A minibinder against a Bacteroidota FMN reductase-like protein

The target was an NADPH-dependent FMN reductase-like domain-containing protein from Bacteroidota, and the sequence used may be one domain of it. The site consisted of a strand, the helices flanking it and nearby loops. Every structure, outcome and effect on binding described here was predicted by computation, not measured.

Target sequence: MNIVVISGSARPQRRSHQVALEVQRRLSNRQHSCSLLDVKALNLPLLENTLAETANPSAVLKETSASIAACDALVVVSPEHNGSYSGALKNTMDYFYQEYSRKVFGLVAVSSGMLGGVNAARNMQHYALRLHGIVYPEFLLTPKVQTLFTDGQLTDEGYGQRLDKFLDGFLWLAEAIKGAKEQKEK

Starting binder: SDLDELKKLLKKFEARGDVELEIAKLPPGISWSPPAAKRNGKKAEVFHFPAYENGKGVQVSVRVYVDISKEEAKELVKLLRRAAESAVKELN

The predicted pose of the binder on its target:
């Protein structure tokens, strides 16, 4: 399948980006094609006009839209900021709308705290459903992210097992939905 | 150079089996990783790092068709990151 991973932090020392890179790597190792959308590197300005409202969209907007529209499923990775997902994620994702429709969403929340970003995960679920997404119901929560990686490598075995279990369920749902879509195409 | 250090590590892996190195320019904020290939019945392990600076991006990717230790994987990820960050600076 074609999977999009969204790295939702624009902060300089963003540990959630390490989680996003690990998700991308594991999806590739599971025989999937995986694009990473990096909200920091995309550097989209504060939203004034969506893609649909823009007469001559930039190449960045067109390529981002094409990546989302062509994917079978998305994994959204966000730190928890003030009890929700990041402002940078919200700003970037709000440029698009119809590209998300009937896509399968996997939700990954990241925190330095003990609860692993549970409030961000809940808010991302609401957002994905509003975008007409099909949400895999198990969140991946990431407590104490500062303890999980060494030099960009995931070293916590327990989190790695939880990540694999999350991906198993997410991919099962994504494959089922892809199969259903292919049966309706004529 | 940082790329030379990465290549020295990959030479050690090449003595045990196939290794592929790819360096690619990236569009702003978008990187991709292809599915891991099989070679001689062995599934590759994919390692990659996309680096961005001033709207330009470079990704360094390695496919390893040989088993490597956790310590070797840690060194590979470290050198991949350095090589990608150095390469994108040379574009700017």
């Amino acid at each position: 399948m074609n999977i999009v991973v969204i790295s939702g932090s624009a902060r300089p020392q963003r540990r959630s980006h390490q989680v996003a890179l690990e998700v991308q790597r594991r999806l590739s190792n599971r025989q999937h094609s995986c694009s990473l959308l990096d909200v920091k590197a995309l550097n989209l300005p504060l939203l004034e006009n969506t893609l649909a409202e823009t007469a001559n969209p930039s190449a960045v907007l067109k390529e981002t839209s094409a990546s989302i529209a062509a994917c079978d499923a998305l994994v959204v990775v966000s730190p928890e900021h003030n009890g929700s997902y990041s402002g940078a994620l919200k700003n970037t994702m709000d440029y698009f709308y119809q590209e998300y429709s009937r896509k399968v969403f996997g939700l990954v929340a990241v925190s330095s705290g003990m609860l692993g970003g549970v409030n961000a995960a809940r808010n991302m679920q609401h957002y994905a459903l509003r975008l007409h997404g099909i949400v895999y119901p198990e969140f991946l929560l990431t407590p104490k992210v500062q303890t999980l990686f060494t030099d960009g490598q995931l070293t916590d075995e327990g989190y790695g097992q939880r990540l694999d279990k999350f991906l198993d369920g997410f991919l099962w749902l994504a494959e089922a939905i892809k199969g259903a879509k292919e049966q309706k195409e004529k | 150079s940082d790329l030379d250090e990465l290549k020295k590590l990959l030479k050690k892996f090449e003595a045990r089996g196939d290794v592929e190195l790819e360096i690619a320019k990236l569009p702003p904020g978008i990187s991709w990783s292809p599915p891991a290939a099989k070679r001689n019945g062995k599934k590759a392990e994919v390692f990659h790092f996309p680096a961005y600076e001033n709207g330009k991006g470079v990704q360094v990717s390695v496919r390893v068709y040989v088993d490597i230790s956790k310590e070797e994987a840690k060194e590979l990820v470290k050198l991949l990151r350095r090589a990608a960050e150095s390469a994108v600076k040379e574009l700017n």

In the starting model, the binder's second strand and the loop before it ran along the target's strand, with backbone hydrogen bonds from binder Gly29, Ser31 and Ser33 to target Asp38, Leu36 and Cys34, respectively. The binder's third strand lay against the target helix bearing Leu21 and Asn29, and its second helix reached target Gln153. Each candidate made changes to the binder and was compared with the reference, meaning the best design so far, initially the starting binder.

Ala36Asn + Pro50Tyr scored far below the reference. Binder Ala36, in a loop, had hydrogen-bonded through its backbone to target Ser28 and Gln31, while Pro50, in the third strand, had rested on target Leu21. The candidate could not be placed confidently on the target. Either larger side chain might have crowded the interface, but their effects were not separated.

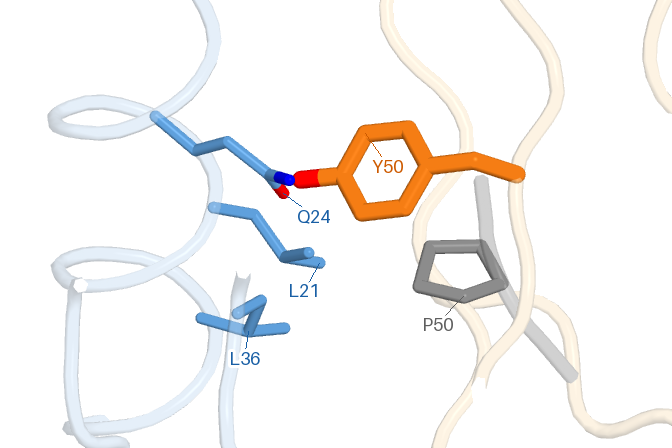
Pro50Tyr is overlaid on the reference pose near target Leu21, Gln24 and Leu36, with the old side chain gray, the new one orange and target residues blue. Dashes in these pictures mark polar contacts in a single prediction; the text follows the consensus of the predictions, so the two can differ.

Ser31Pro also fell far below the reference. Binder Ser31, in the second strand, had shared a backbone hydrogen bond with target Leu36, and no reliable pose remained after the change. Proline lacks an amide hydrogen and restricts the backbone, so it probably disrupted the pairing of the strands.

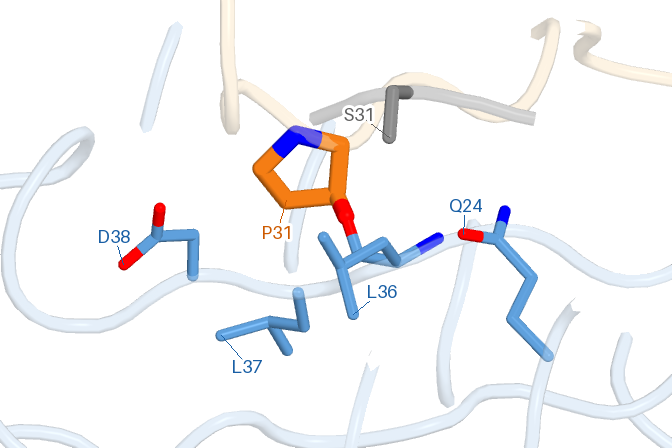
Ser31Pro is shown with target Gln24, Leu36, Leu37 and Asp38.

With Trp32Met + Ala36Leu, the design scored below the reference. Binder Trp32, in the second strand, had only grazed target Gln24, Cys34 and Ser35, whereas Ala36 had held its loop against target Ser28 and Gln31. The new complex was too uncertain to give contacts. Leucine may have been too bulky for that close backbone approach, though losing the aromatic ring could also have mattered.

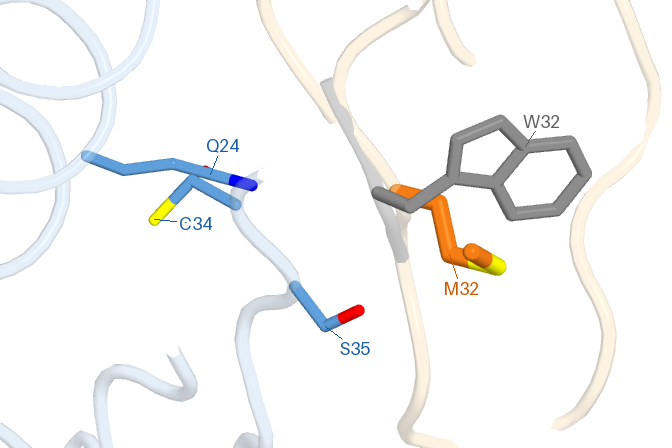
Trp32Met is shown beside target Gln24, Cys34 and Ser35.

Trp32Ser + Tyr52Arg came in below the reference. It removed two aromatic side chains from the binder: the lightly engaged Trp32, and Tyr52 of the third strand, which had packed against target Ala41. A flexible, charged arginine may cover that small nonpolar spot less well than a ring, but without a dependable pose neither change could be singled out.

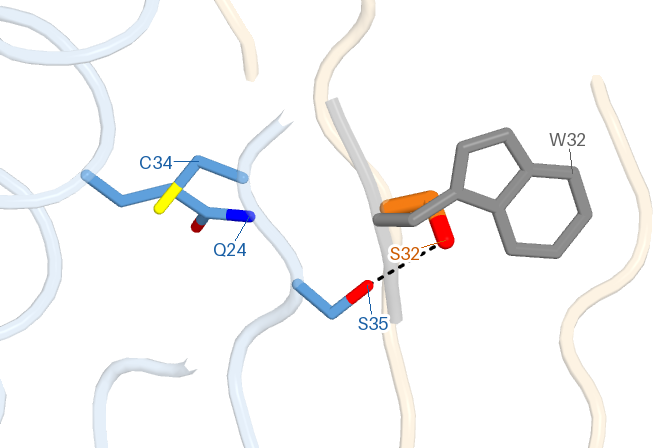
Trp32Ser appears with target Gln24, Cys34 and Ser35.

Pro50Trp scored far below the reference. The binder's compact proline had sat against target Leu21, and with tryptophan the prediction found no convincing arrangement. Together with the earlier tyrosine candidate, this suggested that the position had little room for a large ring, or that proline's backbone shape was needed there.

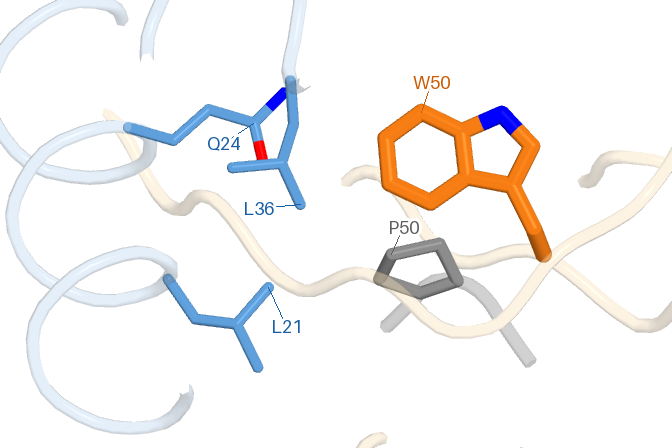
Pro50Trp is laid onto the reference pose beside target Leu21, Gln24 and Leu36.

The candidate Lys43Arg + Phe47Lys scored below the reference. Binder Lys43, in a loop, had leaned on target Gln31, and Phe47, in the third strand, had brushed target Arg25. The candidate's placement was uncertain. Arginine preserved the charge at position 43, whereas lysine at 47 replaced a hydrophobic ring with a positive charge near the target's arginine, a plausible but unisolated cause.

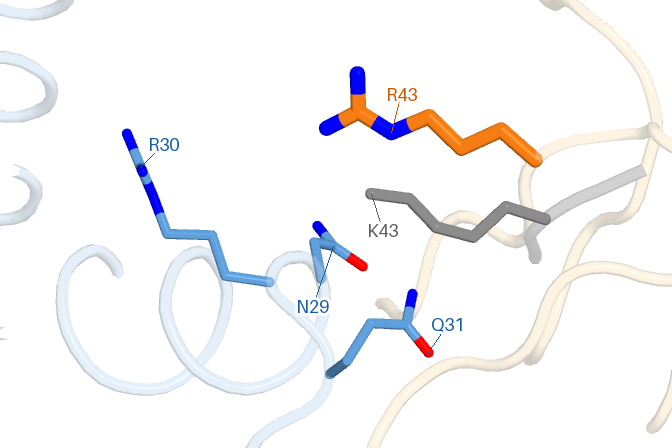
Lys43Arg is shown near target Asn29, Arg30 and Gln31.

Glu14Lys + Leu26Val scored above the reference, and both changes were carried forward. Neither binder position, 14 in the first helix or 26 in the first strand, contacted the target steadily before or after. Elsewhere, binder Pro27, Ile30 and Ala36 gained packing against target Glu63, Leu42 and Asn29, respectively. Binder Pro35 and His48 stopped packing against target Ser33 and Gln24, and binder Ala36 lost its hydrogen bond to target Gln31. Valine favors strands and might have adjusted the adjoining loop, but the gain belonged to the pair.

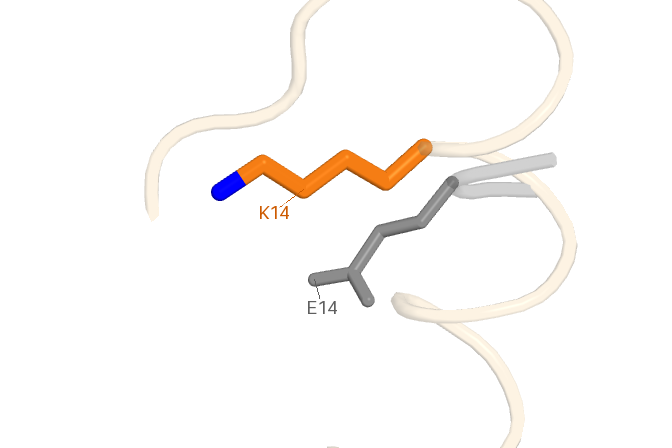
Glu14Lys is shown with no target residue close enough to draw.

Trp32His + Arg39Lys scored above that reference and replaced it. Binder Trp32 had by then been both packing against and hydrogen-bonding to target Ser35. Histidine kept the hydrogen bond without the packing, and binder Phe49 lost its contact with target Leu21. Binder position 39, in a loop, had no lasting target contact with either side chain. A smaller polar ring may have suited the target's serine, although histidine was not tested alone.

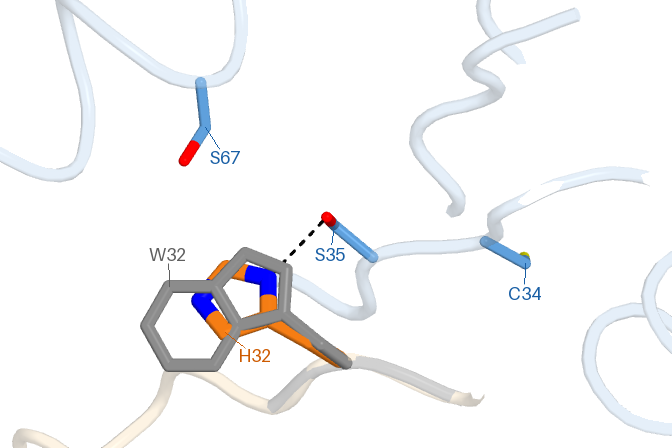
Trp32His is shown with target Cys34, Ser35 and Ser67.

Gly29Tyr + Ser33Tyr landed far below the reference. Both binder residues had belonged to the backbone pairing, Gly29 with target Asp38 and Ser33 with target Cys34. That serine had also hydrogen-bonded to target Ser28 and packed against Gln24. No trustworthy complex emerged, probably because one or both tyrosines were too large for a place where the backbones met.

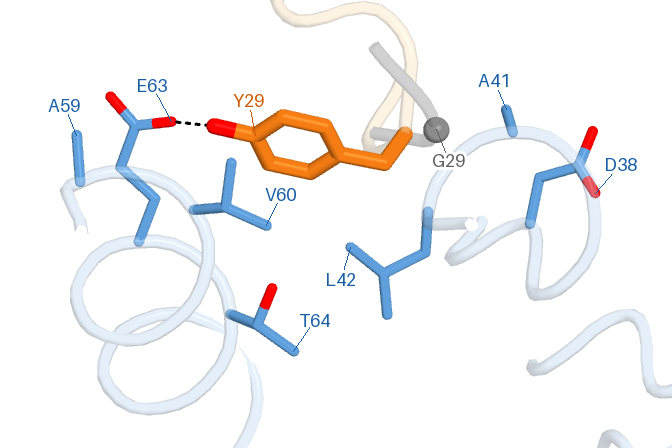
Gly29Tyr is shown among target residues including Asp38, Ala41, Leu42, Val60 and Glu63.

Ala44Ser scored above the reference and was kept. Alanine, in the binder loop before the third strand, had made marginal contact with target Asn29, and serine made no steady target contact. The contacts did not explain the gain, though a hydroxyl may have suited the loop's shape or its exposure to water.

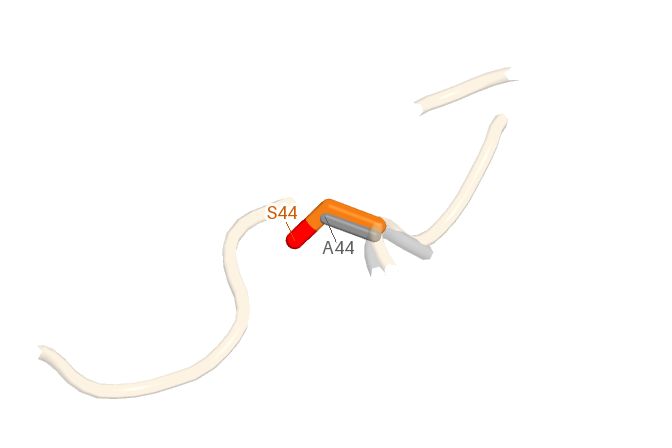
Ala44Ser appears with no target residue within drawing range.

Ala73Phe dropped the score far below the reference. Binder Ala73, in the second helix, had just reached target Gln153, and the phenylalanine version could not be positioned with confidence. The ring may have collided with that target loop or disturbed the packing of the binder's own helix.

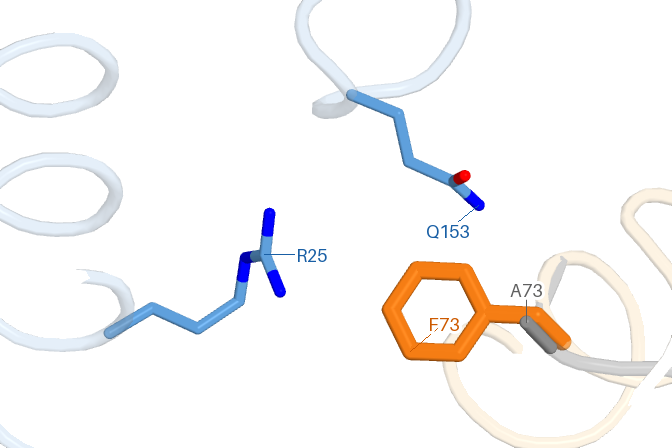
Ala73Phe is superimposed on the reference pose near target Arg25 and Gln153.

Tyr65Phe + Val66Ala scored far below the reference too. These binder loop positions had no stable target contact in either design, yet binder Pro28 lost its packing against target Val60. Binder Pro35 also came away from target His32 and Ser33, both of which it contacted in this reference. The effect appeared to be indirect, perhaps passing through the binder's fold.

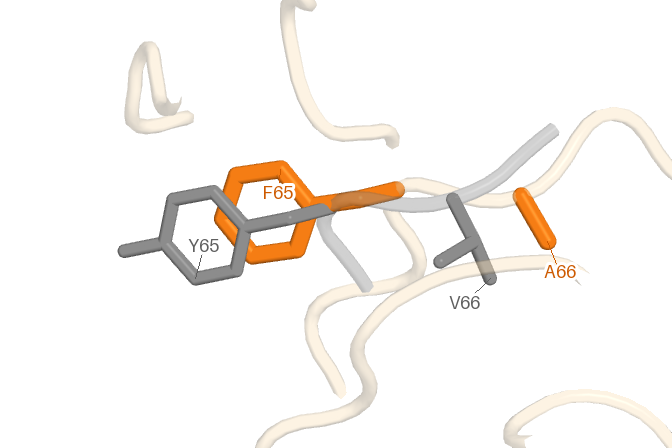
Tyr65Phe + Val66Ala is shown with no target residue near enough to include.

Tyr65Phe + Val77Ser scored about level with the reference and was not adopted. Binder position 65 again made no steady target contact. In the second helix, Val77 had packed against target Gln153, and serine hydrogen-bonded to it instead. Glutamine offers both methylene groups and a polar amide, so one kind of contact may have compensated for the other.

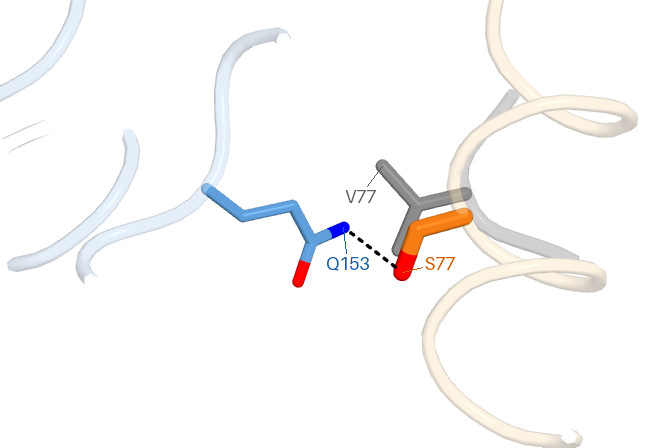
Val77Ser is shown beside target Gln153.

Pro27Ala scored far below the reference. Binder Pro27, in the loop leading into the second strand, had packed against target Glu63, which alanine scarcely reached. Binder Pro28 and Val46 also lost their packing against target Val60 and Ser28. New contacts did not compensate: binder His32 hydrogen-bonded to target Ser33, and binder His48 bonded to and packed against target Gln24. Proline's rigid ring probably both supplied contact surface and held the loop against the target helix.

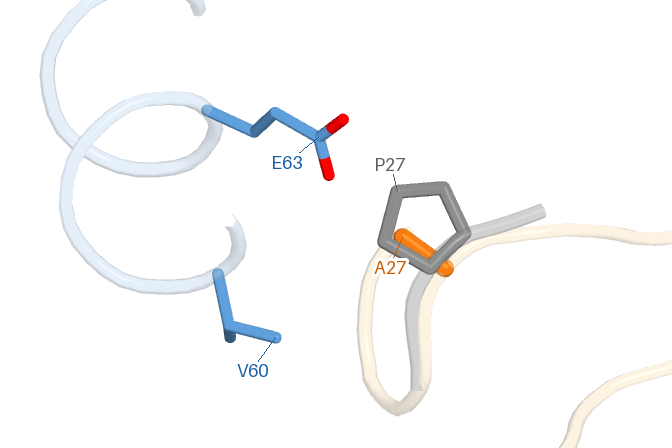
Pro27Ala is shown with target Val60 and Glu63.

Tyr65Phe alone scored about the same as the reference, which stayed in place. Neither ring contacted the target consistently, and the hydroxyl seemed dispensable. This pointed to Val66Ala, alone or in combination, as the source of the earlier large drop, possibly because valine supported the binder's internal packing.

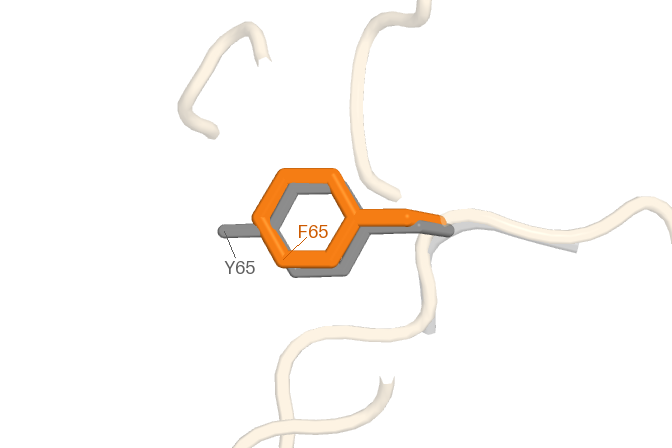
Tyr65Phe appears without any target residue close enough to draw.

Ile30Lys put the design far below the reference. Binder Ile30, in the second strand, had nestled against target Leu37, Leu42 and Glu63, and the lysine version had no reliable pose. Although lysine could in principle pair with the glutamate, burying its charge beside the leucines likely cost more than such a pairing could return.

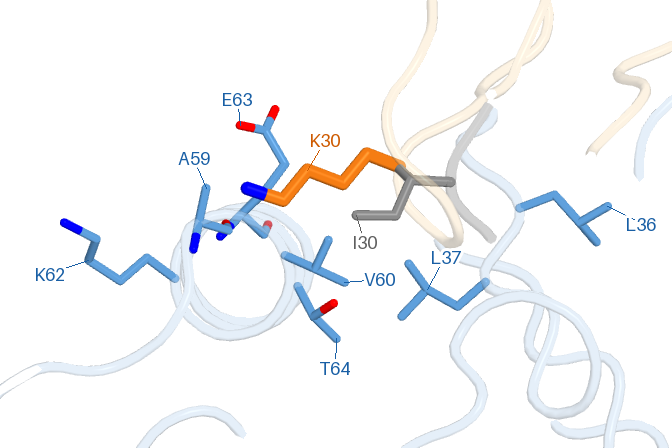
Ile30Lys is overlaid on the reference pose among target residues including Leu36, Leu37, Val60 and Glu63.

Glu45Gln + Lys74Ile scored roughly even with the reference and was not carried forward. Binder Glu45, in the third strand, had formed a salt bridge with target Arg25, whereas glutamine only skimmed target Asn29. In the second helix, isoleucine kept Lys74's packing against target Gln153 and added Thr155. Binder Phe49, Val77 and Lys78 gained contacts with target Leu21, Gly152 and Asp151, while binder Pro28 and Pro35 lost theirs with target Val60 and Ser33. The gains and losses may have cancelled.

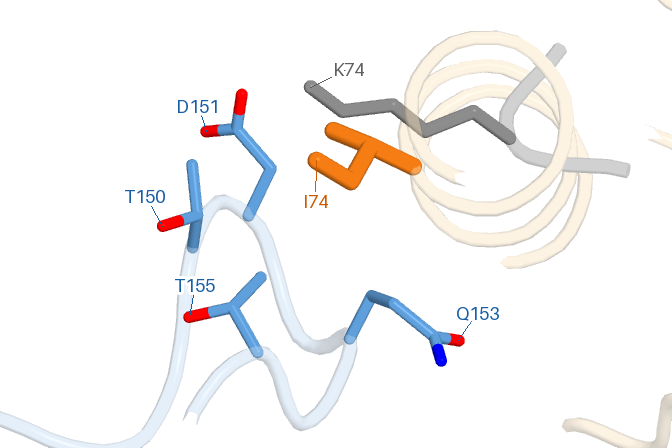
Lys74Ile is shown with target Thr150, Asp151, Gln153 and Thr155.

The best design overall carried Glu14Lys + Leu26Val + Trp32His + Arg39Lys + Ala44Ser. It scored far above the starting binder, and its interface was predicted with confidence.

Final binder: SDLDELKKLLKKFKARGDVELEIAKVPPGISHSPPAAKKNGKKSEVFHFPAYENGKGVQVSVRVYVDISKEEAKELVKLLRRAAESAVKELN

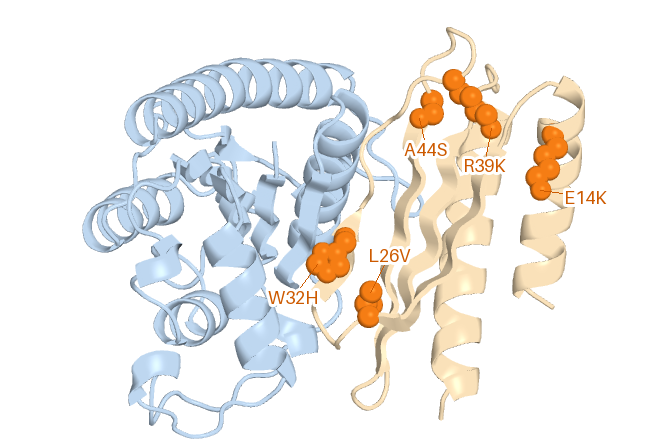
The whole final complex is shown with the target pale blue, the binder pale orange and the side chains that differ from the start as orange spheres.

Against this target, the predictions favored a binder that paired its backbone with target Cys34, Leu36 and Asp38. On the binder, that meant small residues at 29 and 33, a free backbone amide at 31, and a hydrophobic Ile30 facing target Leu37 and Leu42. Binder Pro27 and Pro28 met target Glu63 and Val60, and a hydrogen-bonding ring at 32 suited target Ser35. Beyond the strand, binder Pro34, Pro35, a small Ala36, Lys43 and Val46 gathered around target Ser28 to Ser33. Binder Tyr52 covered target Ala41 and Glu45 paired with target Arg25, although that salt bridge and the side chains at binder 74 and 77, facing target Gln153, appeared replaceable.

The predictions disfavored proline at binder position 31, a positive charge at 30, loss of the proline at 27, and large rings at 50 or 73. On the weaker evidence of paired changes, they also disfavored bulk at 29, 33 or 36, positive charges at 47 or 52, and a smaller residue at 66. Most retained changes lay outside steady contact with the target, so the predictions favored preserving the closely fitted strand and its prolines while adjusting the residues around them.